# A nanobody against an S24 family peptidase, side chain by side chain

Our target is an S24 family peptidase from Betaproteobacteria, possibly a single domain of it: MMTEAVDPFSLGDGFETLTTDLDLSGGAFGLIIKGLSMSPEFKEGDKVIIDPAVAPHPGDFVVAKNTEEEATFKKYRPRGTSERGEMIFELVPLNDDFATLHSERDHLHIIGVMVEHRKYRRR

Our starting binder is a 120-residue nanobody: QVQLQESGGGLVQAGGSLRLSCAASGSIDSIDFNGWYRQAPGKQRELVAHSITANLHFYADSVKGRFTISRDNAKNTVYLQMNSLKPEDTAVYYCNAYEYTYSGSVIPYWGQGTQVTVSS

A model of the two together, with the target as the first chain:
């Protein structure tokens, strides 16, 4: 069931303008990590930059949504193609307490690929 | 083949409001709206708002609190409600969508743009 396996995902207060060496144009946007499904590597408050124009490769981190418009941030694991040529893939939480999502069963569409991860140090 | 058409631009006084629309047509089964961008003369195109999902949106700091993006999926249309307009909001506004192909490729689509001019 998607609701039990999907960590809450929400945009932070704003997309910070990145003055960086990154060549990010077009549709790139920032997200603030919420929830524990990608713990310990991604913690709440971490920022990731997502680029919808980047195609996913094995082991990338991606944002995806289901047909109910619920979004999640997970590791991408390709699993081949369907008879119609559709990508079959899994979305893998880094936290073992959370269930892996499946593209066909869970009706997942990839929205974009993480191109940068910013970790915030606490005092 | 997907076509995006923006509408709703125009001339408005500072402090006023406009609502932009972007309607998608053609082969839209696999299309997803990304959001709105704008480009002022002599400047690079900049993000205004993303609609990540129908319920999850991101806004540039310069417009947060003044602009609201929304979707009407039944009409294949995305909107940008622009309130408390300022002269610095003057730009051509573009909507953007992506087609997510079965192979995992992503095809971008851009509208032709609609001019917004905010007079002081």
């Amino acid at each position: 069931m998607m609701t039990e396996a999907v960590d809450p995902f929400s945009l932070g207060d704003g997309f910070e303008t990145l003055t960086t060496d990154l060549d990010l144009s077009g549709g790139a946007f920032g997200l603030i990590i919420k929830g524990l499904s990608m713990s310990p590597e991604f913690k709440e408050g971490d920022k990731v930059i997502i680029d919808p124009a980047v195609a996913p490769h094995p082991g990338d981190f991606v944002v995806a949504k289901n047909t109910e418009e619920e979004a999640t941030f997970k590791k991408y694991r390709p699993r081949g193609t369907s008879e119609r040529g559709e990508m079959i893939f899994e979305l893998v939480p880094l936290n073992d307490d959370f269930a892996t999502l499946h593209s066909e069963r869970d009706h997942l569409h990839i929205i974009g690929v993480m191109v940068e991860h910013r970790k915030y140090r606490r005092r | 083949q997907v076509q995006l058409q923006e509408s709703g631009g125009g001339l408005v006084q500072a402090g006023g409001s406009l609502r932009l629309s972007c309607a998608a047509s053609g082969s839209i089964d696999s299309i997803d709206f990304n959001g709105w961008y704008r480009q002022a003369p002599g400047k690079q195109r900049e993000l205004v708002a993303h609609s990540i999902t129908a319920n999850l949106h991101f806004y540039a700091d310069s417009v947060k609190g003044r602009f609201t993006i929304s979707r009407d999926n039944a009409k294949n249309t995305v909107y940008l409600q622009m309130n408390s307009l300022k002269p610095e909001d003057t730009a051509v506004y573009y909507c953007n969508a992506y087609e997510y192909t079965y192979s995992g490729s992503v095809i971008p689509y851009w509208g032709q743009g609609t001019q917004v001019t905010v007079s002081s």

The site combines target strands, carrying hydrophobic Phe29, Ile110 and Ile111 and charged Lys65 and Glu69, with loops at Gly26–Gly27 and Pro52–Ala53. The binder meets it mainly through CDR2 and CDR3. Numbering is sequential along each chain, with no antibody scheme.

Every structure and binding effect here is computed, not measured. We compare each mutant with its parent sequence, the best design up to that point.

## The CDR2 and CDR3 contacts

Binder Leu56 rests against target Phe9, Ser10 and Leu11. Binder Tyr100 covers target Ile110 and Ile111 and hydrogen-bonds to the Ile111 backbone. Would you estimate that Leu56Trp/Tyr100Asn improves, impairs or maintains binding?

It likely impairs binding, the prediction says. The mutant cannot be placed reliably on the target. Added bulk at 56 or the lost ring at 100 could be responsible, and this pair cannot tell us which.

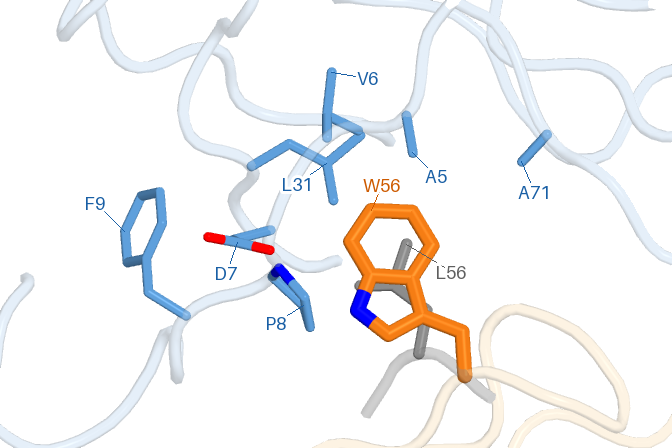
Leu56Trp, with the old side chain gray, the new one orange and target residues, including Pro8, Phe9 and Leu31, blue. Each close-up shows one of several predicted models, with close polar atoms joined by dashes; the text goes by what most predictions agree on, which may be fewer bonds.

Binder Ile52 touches target Phe29 and Ile111, while binder Tyr102 lies on target Glu86 and pairs its backbone with that of Met87. If we make Ile52Val/Tyr102Phe, would you call the result a stronger or weaker binder?

Weaker, as modelled. Val52 keeps Phe29 but loses Ile111. Phe102 retains the old contacts and adds target Gly85, and binder Phe58 picks up target Leu31. The shorter valine may leave a hydrophobic gap, though the missing hydroxyl at 102 could also matter.

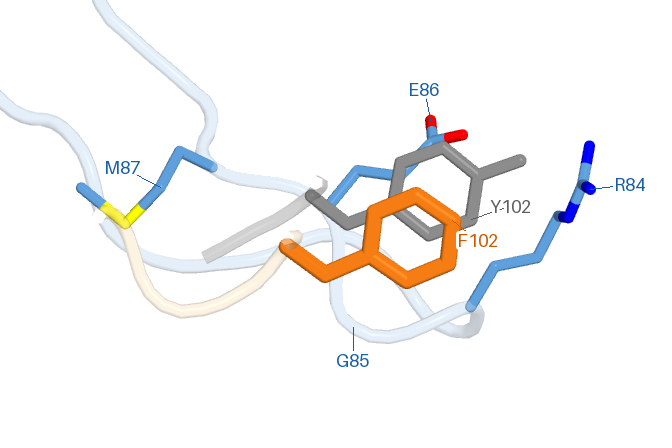
Tyr102Phe beside target Arg84, Gly85, Glu86 and Met87.

## Within CDR2

Return to binder Leu56, on target Phe9, Ser10 and Leu11. How does Leu56Tyr alone fare against the parent sequence?

It is predicted to fare worse. No dependable bound arrangement emerges, so we can only infer that a rigid aromatic ring fits this spot less well than leucine.

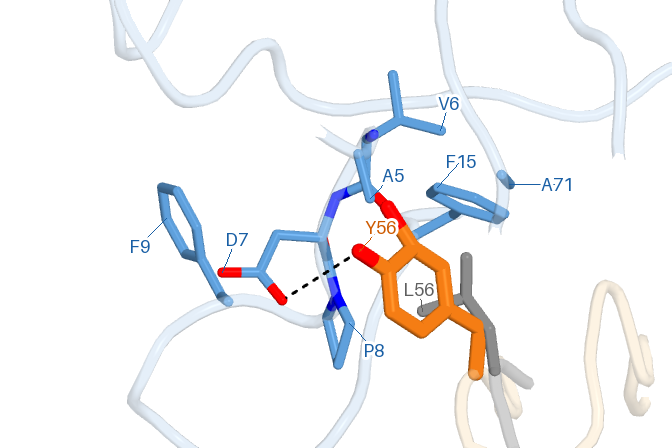
Leu56Tyr with target Pro8, Phe9, Phe15 and Ala71.

Leu56Val/His57Ile shortens that leucine and replaces its neighbour, which only grazes target Leu11. What is the effect on affinity?

Computed affinity decreases. Val56 sits on target Pro8 instead of the Phe9–Leu11 stretch, Ile57 just brushes Pro8, and binder His50 stops packing against target Gly27. Valine may lack the necessary reach, but either mutation could contribute.

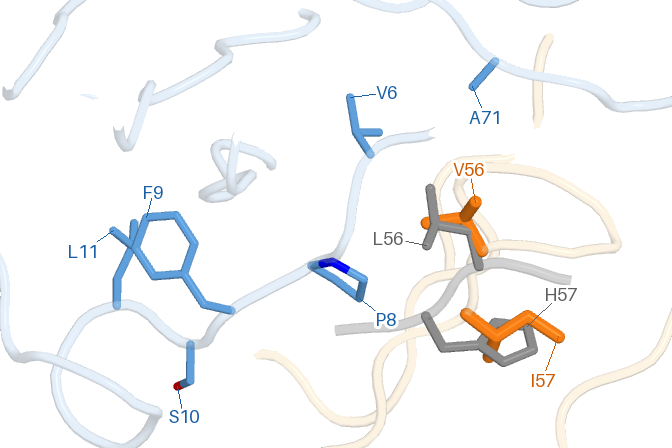
Leu56Val/His57Ile near target Pro8, Phe9, Ser10 and Leu11.

Now leave binder His57 alone and change only the leucine facing target Phe9–Leu11. Does Leu56Val improve, impair or maintain binding?

It is expected to impair binding. The mutant's position on the target is uncertain, but valine alone is enough to lower the prediction. Perhaps a shorter side chain, branched close to the backbone, cannot reproduce leucine's packing.

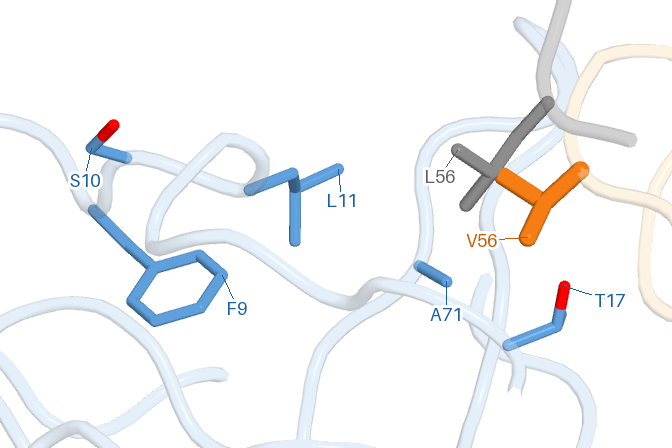
Leu56Val with target Phe9, Ser10, Leu11 and Ala71.

Binder Thr53 leans on target Lys65 and Glu69 and hydrogen-bonds to the Glu69 backbone. Would Thr53Arg give a stronger or weaker binder?

Much weaker, by prediction, with no trustworthy complex to inspect. Arginine could in principle pair with Glu69, but it also brings bulk and positive charge near Lys65, and it may forfeit threonine's short-range hydrogen bond.

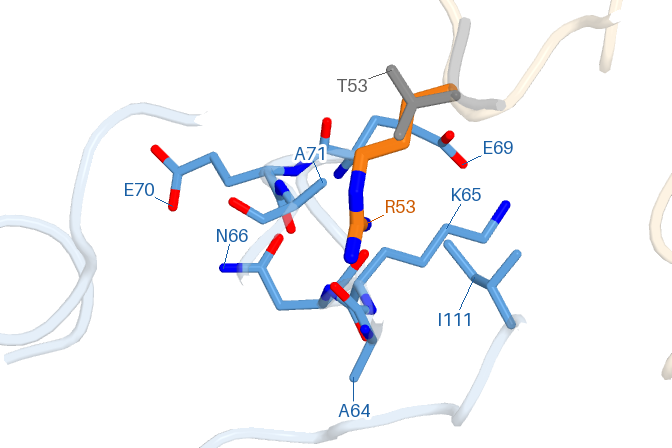
Thr53Arg overlaid on the parent's pose, near target Lys65, Asn66 and Glu69.

Leu56Gly removes the binder side chain that meets target Phe9, Ser10 and Leu11. How does this mutant fare?

Far worse in the calculation, which finds no convincing way to seat it. Glycine offers no side-chain packing and loosens the backbone, which plausibly explains why it costs more than valine.

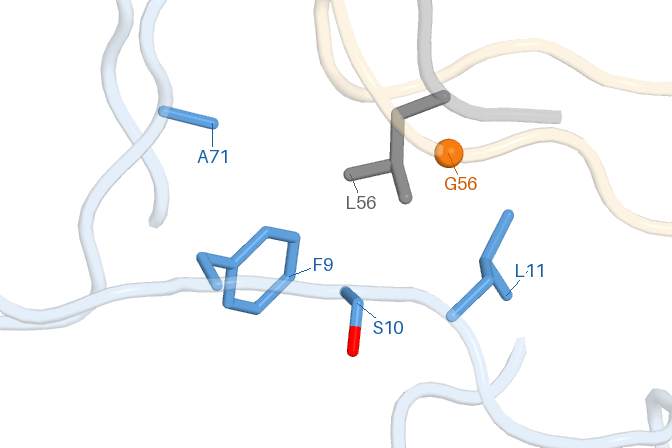
Leu56Gly overlaid on the parent's pose, with target Phe9, Ser10 and Leu11.

Leu56Arg offers those same target residues a long, charged side chain. How would you judge its effect on affinity?

Predicted affinity falls sharply, and the binding geometry is unresolved. A charge is probably costly against phenylalanine and leucine. Together, the mutants at 56 suggest a preference for a nonpolar side chain of leucine's size and shape.

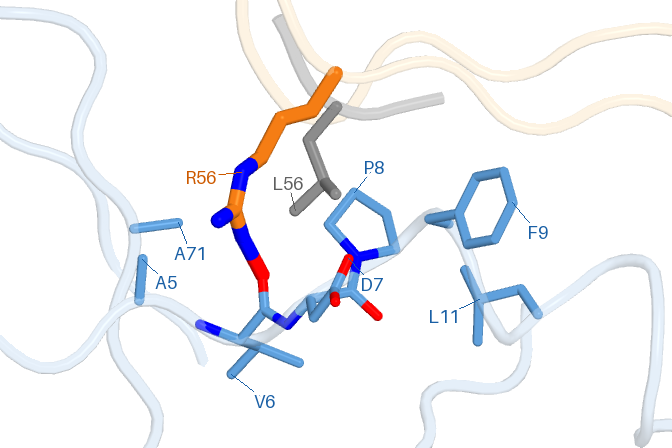
Leu56Arg with target Asp7, Pro8, Phe9 and Leu11.

## Position 100 in CDR3

Recall that binder Tyr100 lies across target Ile110 and Ile111 and bonds to the latter's backbone. Would you expect Tyr100Val to improve, impair or maintain binding?

It likely impairs binding, according to the model, which leaves the new contacts undetermined. Valine is hydrophobic, but it presumably cannot replace tyrosine's reach, broad ring and hydroxyl.

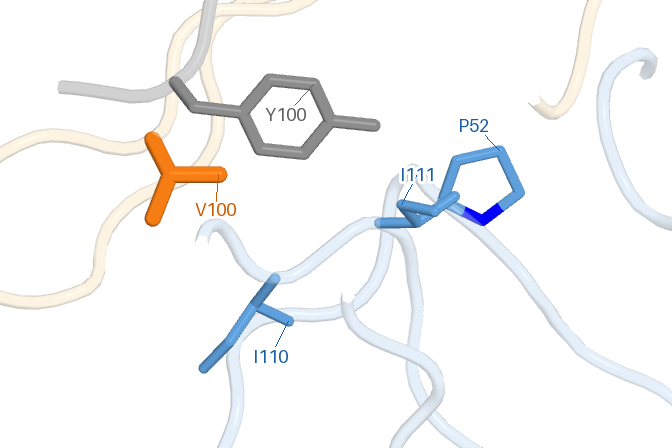
Tyr100Val facing target Pro52, Ile110 and Ile111.

Tyr100Pro swaps the same tyrosine, on the same isoleucines, for a compact ring. Is this a stronger or weaker binder?

Weaker, as computed, and without a reliable placement. Proline restricts the backbone, but a simpler inference covers valine and asparagine too: none is a long aromatic residue. The starting design remains our parent sequence.

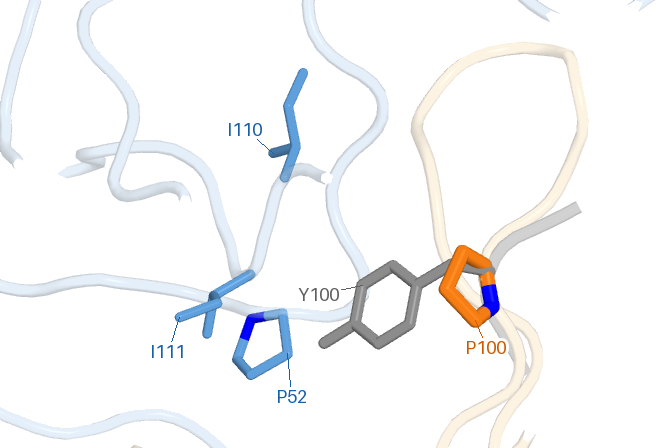
Tyr100Pro beside target Pro52, Ile110 and Ile111.

## CDR1 and position 58

Binder Asn34 has no lasting contact with the target, whereas binder Phe58 presses on target Leu11, Gly14 and Phe15. How does Asn34His/Phe58Ala compare with the parent sequence?

It is predicted to fare about equally, and is not carried forward. His34 makes no steady contact either, Ala58 meets target Pro8, and binder His50 loses its packing on target Gly27. The ring at 58 may be dispensable, unless His34 compensates for it.

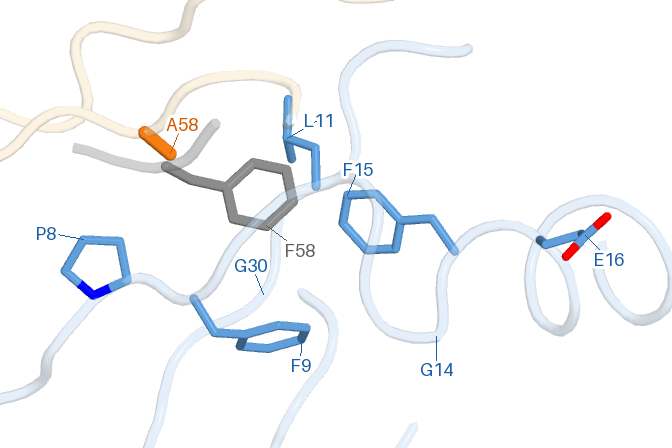
Phe58Ala with target Pro8, Leu11, Gly14 and Phe15.

Asp32Thr/Phe58Asn replaces that same ring along with binder Asp32, which only skims target Lys65. What happens to affinity?

Modelled affinity increases, and this mutant becomes the parent sequence. Asn58 hydrogen-bonds to the backbone of target Phe9, and Thr32 lightly touches target Ile110. Binder Tyr37 and His50 both lose packing on target Gly27. An amide that satisfies a backbone group may be worth more here than a ring, but neither mutation is tested alone.

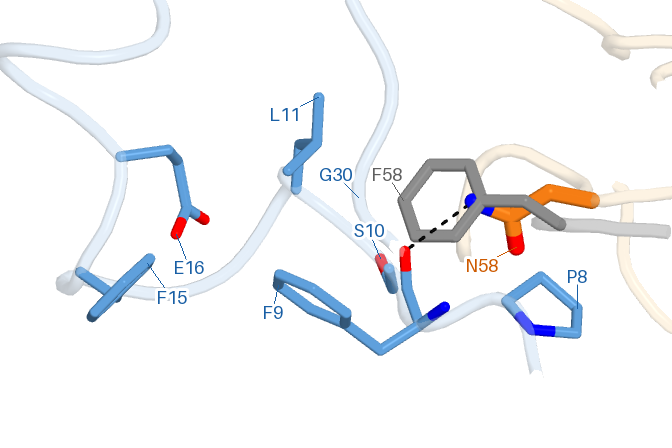
Phe58Asn near target Pro8, Phe9, Ser10 and Leu11.

## CDR3 and the other loops

In this parent sequence, binder His57 grazes target Pro8, and binder Tyr102 now rests on target Thr81. Does His57Phe/Tyr102His improve, impair or maintain binding?

It is predicted to impair binding, so both mutations are dropped. Phe57 still hardly reaches Pro8, while His102 lies against target Gly85 and Glu86. Binder Arg71 gains a salt bridge with target Glu69, apparently not enough to compensate. Leaving Thr81 may be the cost, although Phe57 could share the blame.

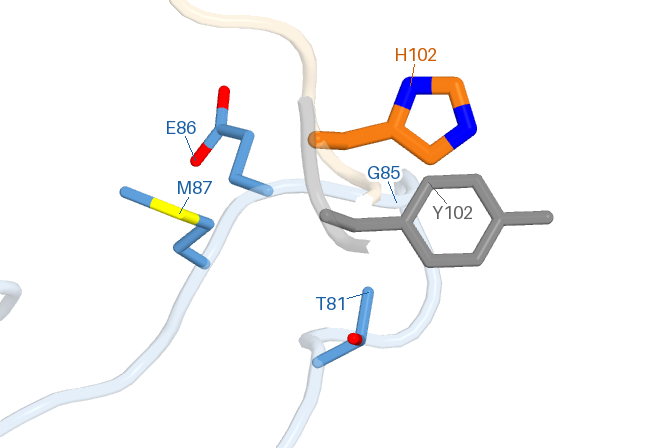
Tyr102His with target Thr81, Gly85, Glu86 and Met87.

Binder Val106 contacts Ala53 and Ala55 in a target loop. Would Val106Ala make a stronger or weaker binder?

Stronger, by prediction, and the mutation is kept. Ala106 touches only Ala55, and the binder shifts on the target. Binder Tyr100 gains packing on target Ala55 while losing it on Ile111, and binder Tyr102 gains target Pro78 and Gly80. A smaller side chain may let CDR3 settle so that its tyrosines fit better.

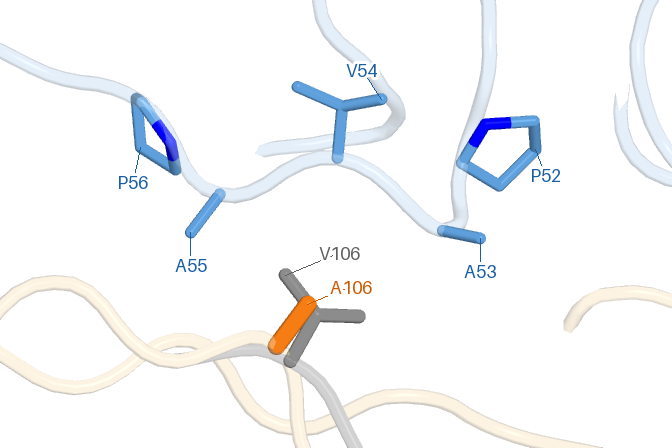
Val106Ala beside the target stretch from Pro52 to Pro56.

Binder Phe33, in CDR1, makes no persistent contact with the target. How does Phe33Ile fare against the updated parent sequence?

It fares better in the calculation and is carried forward. Ile33 has no steady target contact either, and binder Thr32 loses a hydrogen bond that it makes in the parent to the target Ile110 backbone. The contacts do not explain this gain; an effect on loop shape is only a guess.

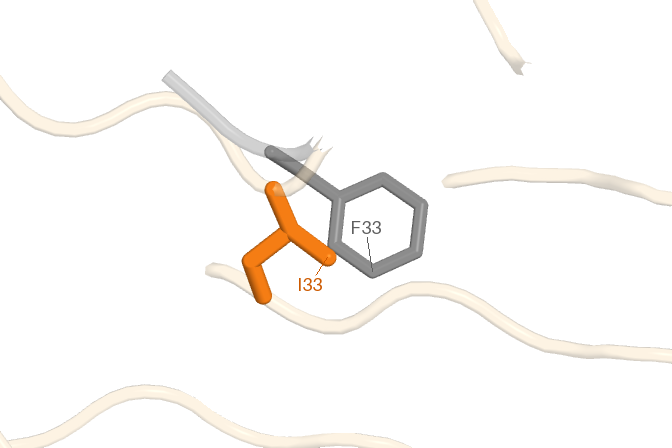
Phe33Ile, with no target residue near enough to be drawn.

Binder Tyr98 lies against target Pro52 and Ala53. What effect does Tyr98His have on affinity?

Computed affinity decreases, so tyrosine stays. His98 keeps Pro52 and adds a hydrogen bond to the target Ile111 backbone, but loses Ala53, which binder Ala106 now touches. The larger ring probably covers this nonpolar loop better, and the new bond does not seem to repay its loss.

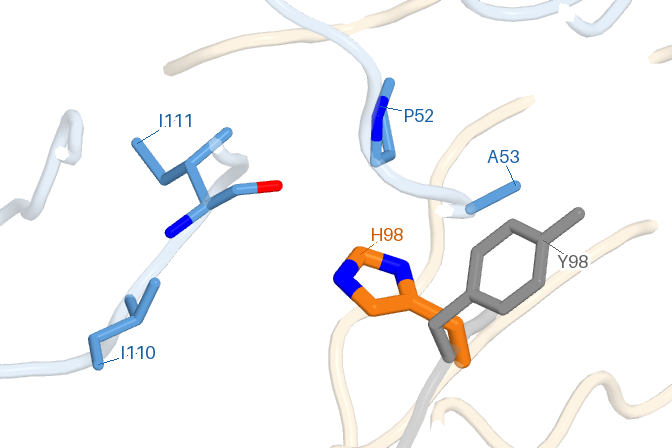
Tyr98His with target Pro52, Ala53, Ile110 and Ile111.

## The whole interface

The best design, predicted to bind far better than the start, carries Asp32Thr/Phe33Ile/Phe58Asn/Val106Ala: QVQLQESGGGLVQAGGSLRLSCAASGSIDSITINGWYRQAPGKQRELVAHSITANLHNYADSVKGRFTISRDNAKNTVYLQMNSLKPEDTAVYYCNAYEYTYSGSAIPYWGQGTQVTVSS

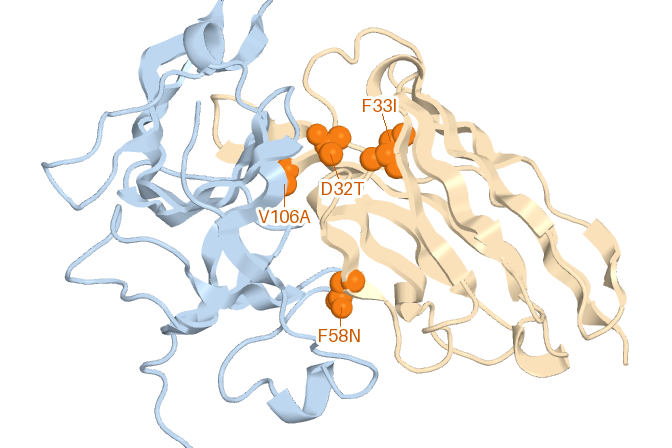
The final complex, with the target pale blue, the binder pale orange and side chains that differ from the start as orange spheres.

So what does this target want from a binder? In CDR2, the predictions favor hydrophobic Ile52 against target Phe29 and Ile111, small, neutral Thr53 beside target Lys65 and Glu69, and leucine at 56, which ends up on target Pro8. Binder Tyr37 and His50, never mutated, hydrogen-bond to the target Gly27 backbone.

In CDR3, they favor tyrosines with a small alanine at 106. Binder Tyr98 covers target Pro52 and Ala53. Tyr100 packs among target Pro52, Ala55, Pro56, Met87 and Ile110 and bonds to the Pro52 and Ile111 backbones, while Tyr102 reaches target Pro78, Gly80 and Thr81. They also favor binder Ile33 and the Thr32/Asn58 pair, although Asn58 keeps no steady contact in the final model. The evidence at binder positions 32, 52, 58 and 102 comes only from paired mutations.

Above all, the predictions argue against arginine at 53 or 56 and glycine at 56. They also disfavor valine or an aromatic ring at 56, and smaller replacements for Tyr98 or Tyr100.